# Building a helical interface on a Peptidase A2 domain

The target is the Peptidase A2 domain-containing protein from *Eumeta variegata*; the sequence shown may be one domain of it.

Target: MAQKEEETEYVFHIDDDVEIDCTIGGVETKMLIDSGCKQNLITKATWETLKKNKVILNNQHPNPNVTFMAYGSTIPLMIKGSFEARIQVGSRYEYSTFYVVCDGTRNLLGKTTAISLGVLKIGLNAEVNQVIFSVKEYSPSTQFF

Starting binder, a minibinder of 79 residues: SLTFEEIFKILEFIANNPKYIKEEYREKVIKKLEILKEAGYENIDADKLLEVLQIAYKGVIDKKFKELLNKIMQSMFKN

Structures and outcomes alike are computed: every effect on binding described here is a plausible estimate from a structure prediction model, and none was measured.

## The last two helices

Trial 1 made the swap Gln74Met on helix 4 of the binder. It was predicted to boost binding, and Met74 entered the reference. The starting design had given no pose that could be trusted, so the old contacts of Gln74 are unknown. In the new model, Met74 lay against the target's Gln60 and Pro62. A plausible reason for the gain is that methionine offers proline a flexible, nonpolar surface, where glutamine ends in a polar amide.

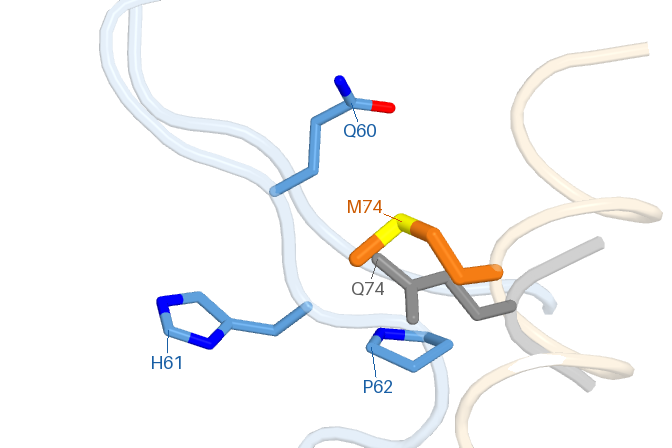
Close-up of Gln74Met, with the old side chain in gray, the new one in orange and the target's Gln60, His61 and Pro62 in blue. The close-ups each come from a single predicted structure, whose polar contacts are dashed; the text follows the consensus of the predictions, so the two can differ.

Trial 2 turned to helix 3 with Glu51Tyr. Predicted binding was improved, and Tyr51 was carried forward. Glu51 had touched the target's Met78; Tyr51 kept that contact and added Phe144 and Phe145, near the end of the target chain. An aromatic ring probably suits these nonpolar neighbors better than a carboxylate does. Other contacts changed too. The side chain of the binder's Gln54 now hydrogen-bonded to the backbone of Pro62, Tyr57 met Asn63, and the binder's backbone at Met76 hydrogen-bonded to Lys80, while Leu50 lost its contact with Met78.

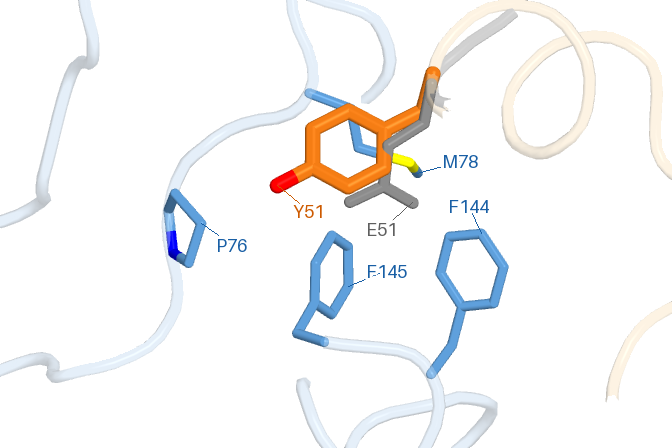
Close-up of Glu51Tyr, the old binder laid onto the new pose, with the target's Pro76, Met78, Phe144 and Phe145.

Trial 3 tested Phe77Tyr on helix 4, a swap that adds a single hydroxyl group. It came out far behind in the prediction, and the reference kept Phe77. That phenylalanine had the widest set of contacts in the binder: its ring lay among the target's Trp47, Gln60, Lys80, Gly81, Ser82 and Val100, and its backbone hydrogen-bonded to Trp47 and Lys51. With Tyr77 the model no longer settled on a trustworthy pose. The likely problem is the added polar group, at a spot where the ring was closely surrounded.

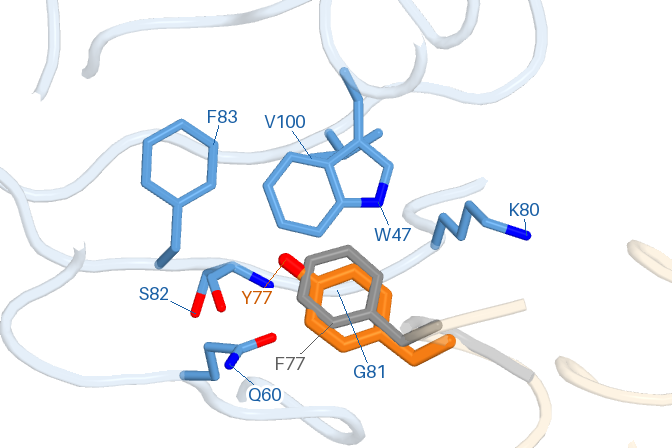
Close-up of Phe77Tyr, with the target's Trp47, Gln60, Lys80, Gly81, Ser82, Phe83 and Val100.

## Met78 and the end of the target chain

Trial 4 made the swap Lys48Met on helix 3. Predicted binding was reduced, so Lys48 stayed. The lysine had rested against the target's Met78 and Phe144, whereas Met48 made only slight contact with Met78 and none with Phe144. The backbone hydrogen bond from the binder's Met76 to Lys80 was lost as well. Methionine is nonpolar and might seem a natural partner for this surface, but it is shorter than lysine, which may be why it covered less of it.

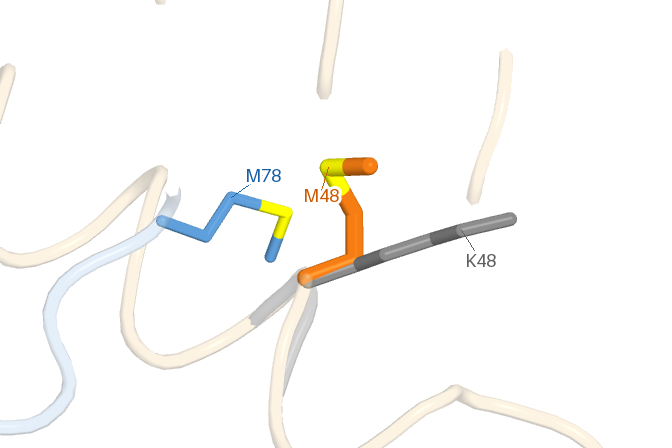
Close-up of Lys48Met, the old binder laid onto the new pose, with the target's Met78.

Trial 5 returned to position 51 with Tyr51His. The swap was predicted to diminish binding, and the reference held on to Tyr51. The tyrosine's contacts with the target's Met78, Phe144 and Phe145 all disappeared, and His51 made no lasting contact of its own. Histidine is also aromatic, but its ring is smaller and more polar, which probably makes it a weaker match for this nonpolar cluster.

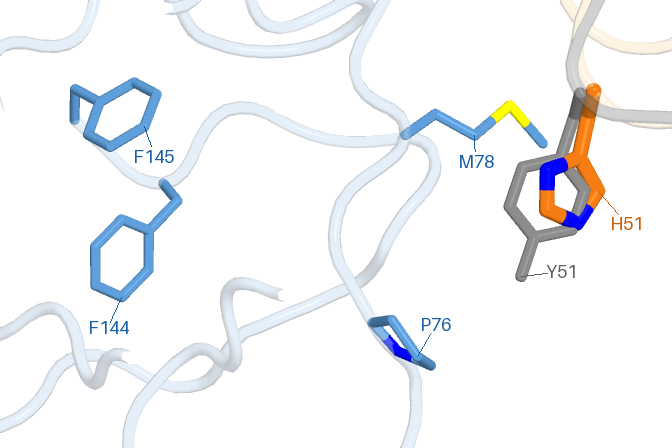
Close-up of Tyr51His, with the target's Pro76, Met78, Phe144 and Phe145.

## Around Pro62, Phe77 and the loop before helix 3

Trial 6 made the swap Asn70Tyr on helix 4. The variant came out ahead in the prediction and became the new reference. Asn70 had only grazed the target's Pro62, while Tyr70 lay firmly against it. Tyrosine brings a larger, aromatic surface than the small polar asparagine, and aromatic rings commonly pair well with proline, so the fuller contact is a reasonable explanation.

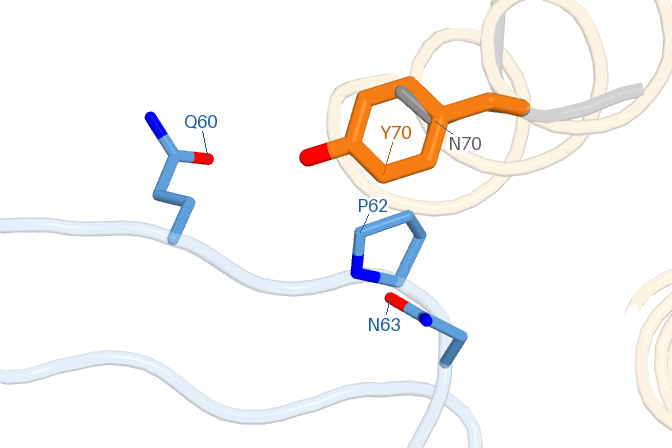
Close-up of Asn70Tyr, with the target's Gln60, Pro62 and Asn63.

Trial 7 combined two swaps, Gln54Met/Phe77Tyr, on helices 3 and 4. Predicted binding was sharply reduced, and neither was kept. In the reference, the side chain of Gln54 hydrogen-bonded to the backbone of the target's Pro62 and Ile79 and also touched Pro64; Phe77 sat in its usual surroundings. The variant gave no dependable pose. Methionine cannot make Gln54's hydrogen bonds, but Phe77Tyr had already been very costly alone, so this trial cannot show what Gln54Met contributed.

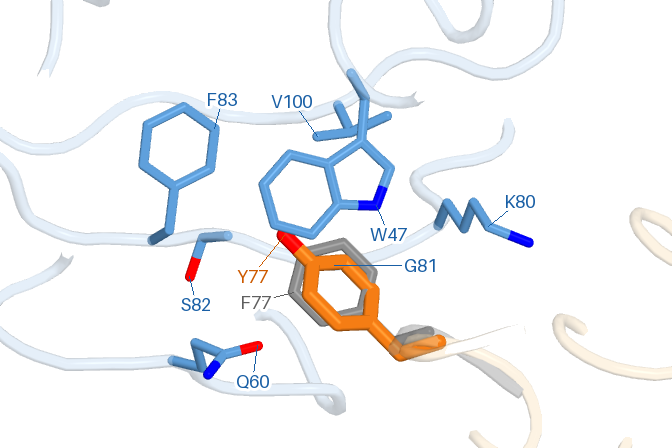
Close-up of Phe77Tyr, the variant laid onto the earlier design's pose, with the target's Trp47, Gln60, Lys80, Gly81, Ser82, Phe83 and Val100.

Trial 8 tested Tyr41Glu in the loop between helices 2 and 3. The variant fell far behind in the prediction, and Tyr41 was retained. Tyr41 had made no steady contact with the target, yet with Glu41 the model lost its confident pose. The contacts therefore do not explain the result. Tyr41 may matter to the binder's own fold, but that is only a guess.

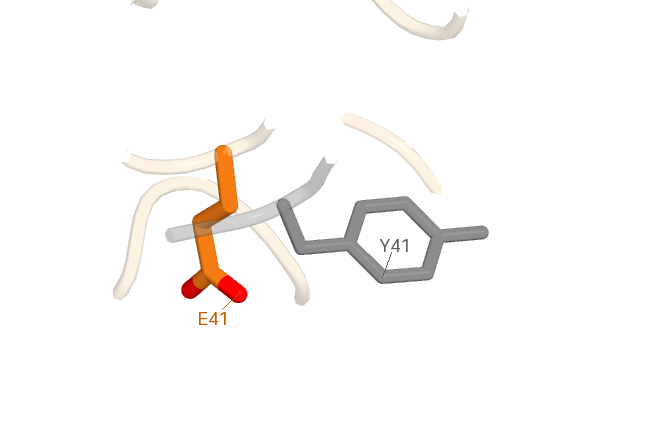
Close-up of Tyr41Glu, the variant laid onto the earlier design's pose, with no target residue close enough to be drawn.

Trial 9 paired Ile35Val on helix 2 with Met73Leu on helix 4. Together they were predicted to diminish binding greatly, and the reference was unchanged. Ile35 had been in contact with the target's Phe144, and Met73 with Pro62 and Asn63. Both swaps exchange one nonpolar side chain for another, so a loss of this size is surprising. No reliable pose remained to account for it, and the pair does not show which swap was responsible.

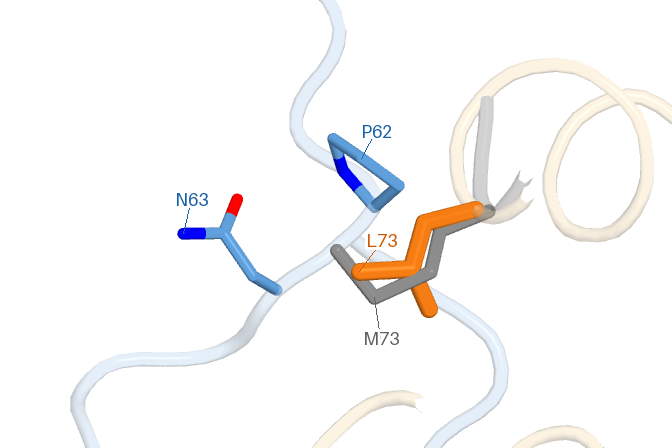
Close-up of Met73Leu, the variant laid onto the earlier design's pose, with the target's Pro62 and Asn63.

## Helix 2 and the end of helix 4

Trial 10 made the swap Lys32Ile on helix 2. Predicted binding was much reduced, and Lys32 stayed in the reference. The lysine's side chain had hydrogen-bonded to the backbone of the target's Phe144 while also lying against that residue. Ile32 held no steady contact, and the binder's Ile35 and Leu36 lost Phe144 too, as Asp47 lost its contact with Lys44. Isoleucine has no polar group to replace the lysine's hydrogen bond, which may have helped hold this end of the interface together.

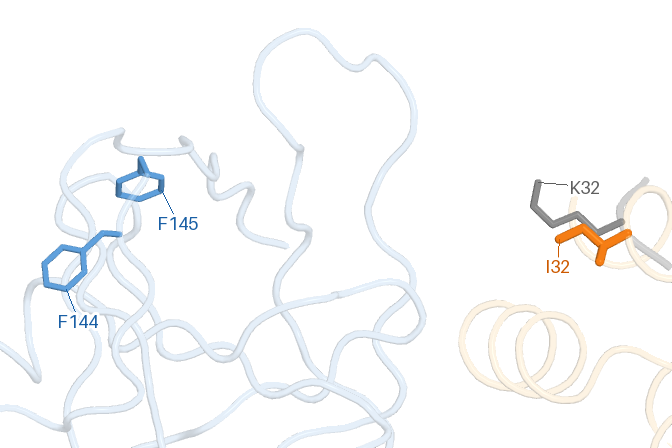
Close-up of Lys32Ile, with the target's Phe144 and Phe145.

Trial 11 joined Phe4Leu on helix 1 to Lys78Gln near the end of helix 4. Predicted binding was improved, and both swaps were carried forward. Neither Phe4 nor Leu4 made steady contact with the target. At position 78 the backbone hydrogen bond to the target's Lys51 survived, although the contact with Gln60 was lost. The contacts thus give no clear reason for the gain. Removing a positive charge near Lys51 may have helped, but the two swaps were not separated.

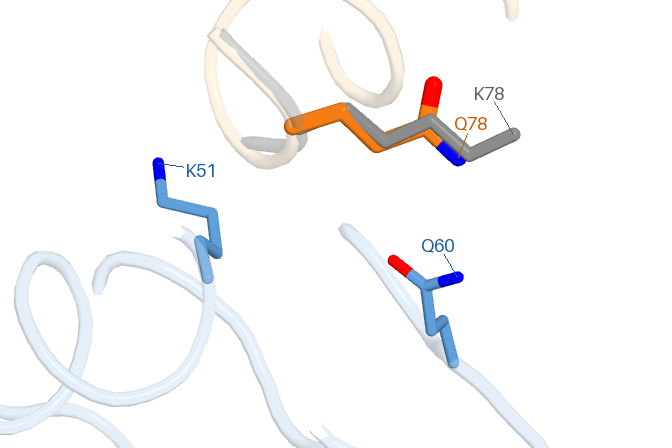
Close-up of Lys78Gln, with the target's Lys51 and Gln60.

Trial 12 tested Leu50Glu/Phe77His, on helices 3 and 4. The pair came out far behind in the prediction, so Leu50 and Phe77 remained. Leu50 had touched the target's Lys80, and Phe77 had kept its broad contacts around Trp47, Lys80 and Val100. The variant yielded no credible pose. Histidine, like the tyrosine tried earlier, puts a polar group where the phenylalanine ring had been, which may be part of the trouble. Glu50 might have been expected to attract Lys80, but its own effect cannot be read from this pair.

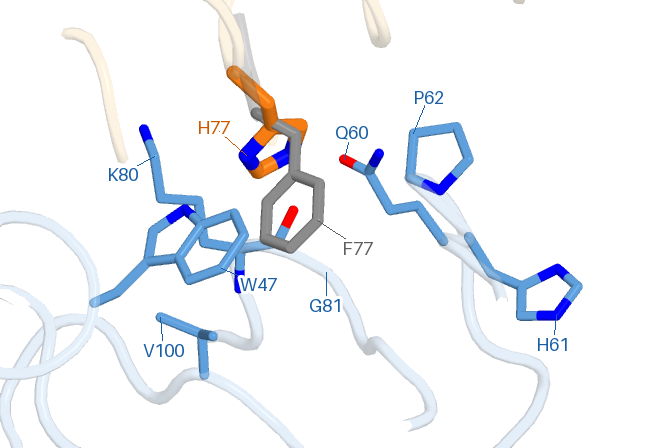
Close-up of Phe77His, the variant laid onto the earlier design's pose, with the target's Trp47, Gln60, His61, Pro62, Lys80, Gly81 and Val100.

## The Gln60 to Asn63 stretch

Trial 13 made the swap Met74Gln, restoring the residue of the starting design in the improved background. It was predicted to diminish binding severely, and Met74 was kept. Gln74 lost the contacts with the target's Gln60 and Pro62, and the whole pose shifted. Elsewhere in the binder, Gln54 lost its hydrogen bond to the backbone of Pro62, Met73 its contact with Pro62, and Phe77 its contact with Gln60. As in the first trial, the nonpolar side chain was favored over the polar amide.

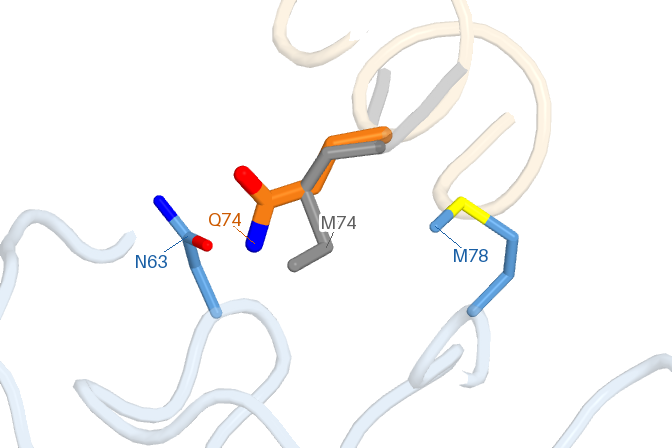
Close-up of Met74Gln, the old binder laid onto the new pose, with the target's Asn63 and Met78.

Trial 14 placed two arginines on helix 3 with Gln54Arg/Tyr57Arg. Predicted binding was greatly reduced, and the reference stood. Gln54 had hydrogen-bonded through its side chain to the backbone of the target's Pro62 and Ile79, and Tyr57 had lain against Asn63. No pose could be trusted afterward. Two added positive charges on a helix that already faces the target's Lys80 may have been unfavorable, but the trial does not separate one arginine from the other.

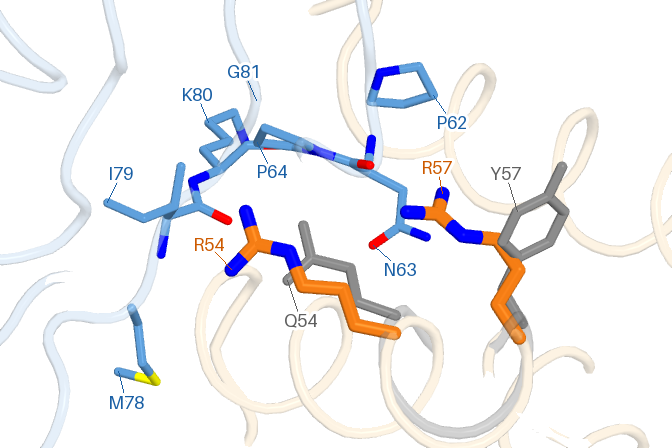
Close-up of Gln54Arg/Tyr57Arg, the variant laid onto the earlier design's pose, with the target's Pro62, Asn63, Pro64, Met78, Ile79, Lys80 and Gly81.

Trial 15 made the swap Phe77Gln on its own. The variant came out far behind in the prediction, leaving Phe77 in place. Once more the contacts with the target's Trp47, Gln60, Lys80, Gly81, Ser82 and Val100 gave way to a model without a confident pose. Glutamine has neither the aromatic ring nor the nonpolar character of phenylalanine, so it was probably a poor substitute among these residues.

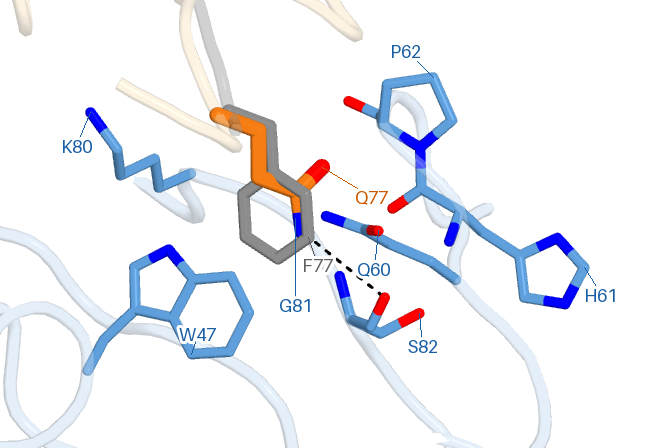
Close-up of Phe77Gln, with the target's Trp47, Gln60, His61, Pro62, Lys80, Gly81 and Ser82.

## Lys80, Pro62 and Phe144 again

Trial 16 tested Met76Trp on helix 4. Predicted binding was essentially unchanged, and the reference kept Met76. The binder's backbone at Met76 had hydrogen-bonded to the target's Lys80; Trp76 lost that bond and only brushed the lysine. Meanwhile the binder's Asp47 gained a contact with Met78, which may have offset part of the loss. Either way, the much larger side chain brought no predicted advantage.

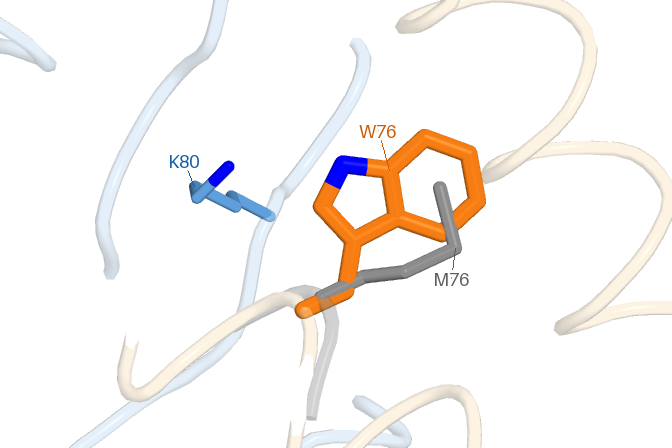
Close-up of Met76Trp, with the target's Lys80.

Trial 17 made the swap Met74Tyr. Predicted binding was sharply reduced, and Met74 stayed. Here the listed contacts are no guide, since Tyr74 touched the target's Gln60 and Pro62 just as Met74 had. Tyrosine is bulkier and more rigid and carries a hydroxyl group, any of which might be poorly tolerated, but the model does not show which. An aromatic ring near Pro62 was favored at position 70, then, but not at position 74.

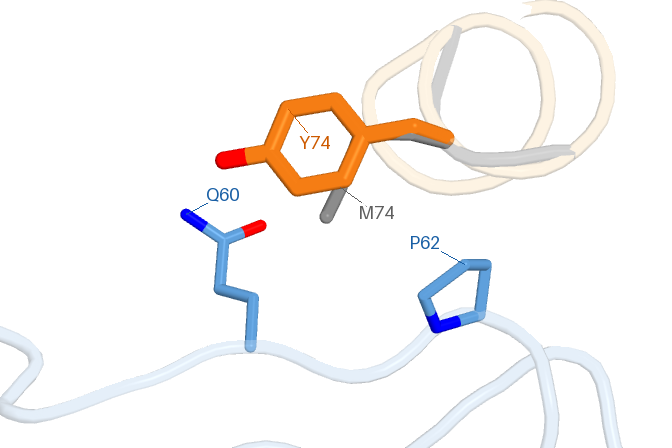
Close-up of Met74Tyr, with the target's Gln60 and Pro62.

Trial 18 trimmed a side chain on helix 2 with Ile35Ala. The prediction put it about level with the reference, which was left as it was. Ile35 had lain against the target's Gln143 and Phe144, and Ala35 kept only a faint touch on Phe144. The small cost suggests that this contact contributes little by itself. It also makes Ile35Val a less likely sole cause of the large loss seen when it was paired with Met73Leu, though that remains unproven.

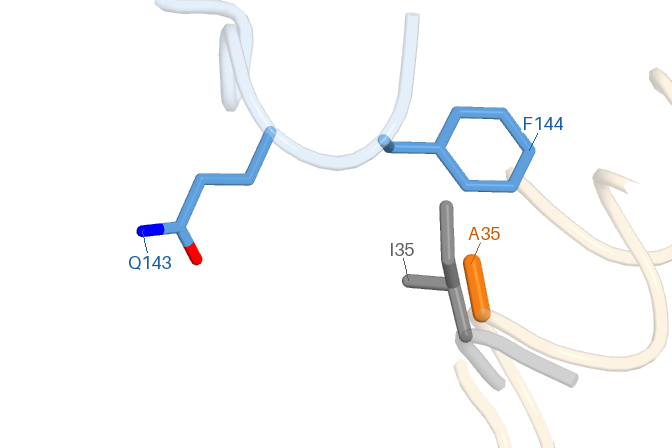
Close-up of Ile35Ala, with the target's Gln143 and Phe144.

Trial 19 combined Gln54Arg on helix 3 with Tyr70Asp on helix 4. Together they were predicted to diminish binding greatly, and neither was adopted. Arg54 still hydrogen-bonded through its side chain to the backbone of the target's Pro62 and Ile79, added Lys80, and touched Asn63. Asp70, by contrast, lost the contact with Pro62 that Tyr70 had made. Phe77 gained Pro62 but lost its backbone hydrogen bond to Lys51, Ile35 lost Gln143, and Tyr57 lost Asn63. Replacing an aromatic ring with a small charged group beside proline is a plausible source of the loss, but the pair leaves the blame shared.

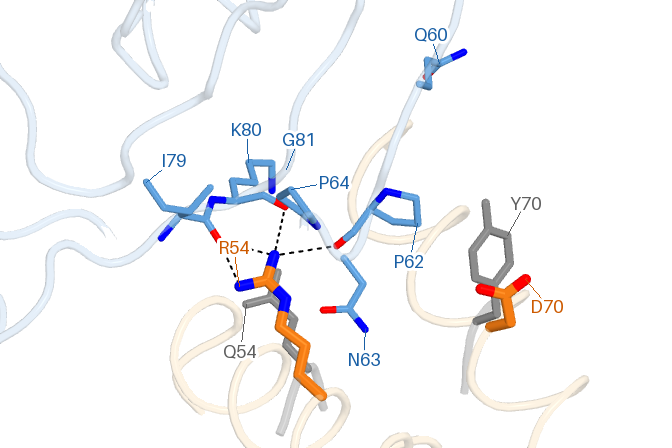
Close-up of Gln54Arg/Tyr70Asp, with the target's Gln60, Pro62, Asn63, Pro64, Ile79, Lys80 and Gly81.

## The final design

The overall best was the reference left standing after trial 11. It differs from the starting design by Phe4Leu, Glu51Tyr, Asn70Tyr, Gln74Met and Lys78Gln, and its predicted binding is far better than that of the start.

Final binder: SLTLEEIFKILEFIANNPKYIKEEYREKVIKKLEILKEAGYENIDADKLLYVLQIAYKGVIDKKFKELLYKIMMSMFQN

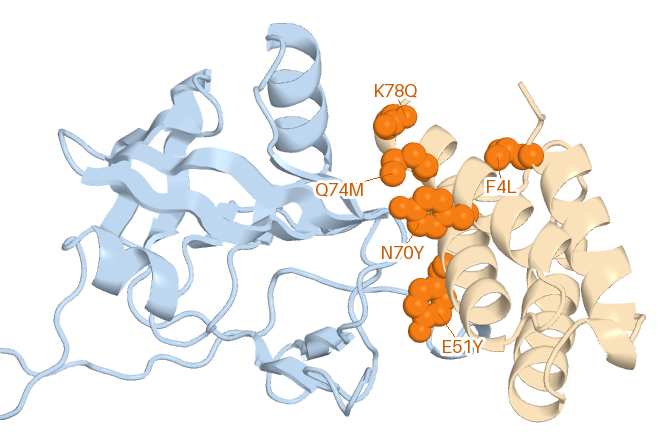
The whole final complex, with the target in pale blue, the binder in pale orange and the side chains that differ from the start as orange spheres.

## What this target wants from a binder

The predictions favor a binder that centers on Phe77. This position faces the target's Trp47, Gln60, Lys80, Gly81, Ser82 and Val100, and it calls for a plain, nonpolar aromatic ring. Tyrosine and glutamine were each very costly there alone, and histidine failed as part of a pair.

Along the target's Gln60 to Asn63 stretch, they favor methionine at position 74, where both glutamine and tyrosine fared much worse, and tyrosine at position 70, where asparagine gave less contact with Pro62. Gln54, whose side chain hydrogen-bonds to the target's backbone, and Tyr57 are best left alone for now: every swap tried at either position belonged to a losing pair, so their separate value is unsettled. The same caution applies to Met73.

Near the target's Met78, Phe144 and Phe145, tyrosine is favored at position 51 over glutamate or histidine. Lysine is favored at positions 48 and 32, where a long side chain can lie along nonpolar residues and, at position 32, also hydrogen-bond to the target's backbone. In the final model, Asp47 forms a salt bridge with the target's Lys44, although it also sits close to the like-charged Asp103; no swap tested it.

Some positions appear more forgiving. Alanine at 35 and tryptophan at 76 left predicted binding about the same. The gain from Phe4Leu/Lys78Gln cannot be assigned to either swap.

What the predictions advise against is polar groups at 77, glutamine or a bulky ring at 74, and the loss of Lys32. They also warn against judging a position by its contacts alone: Tyr41 touches nothing on the target, yet replacing it with glutamate was among the costly swaps.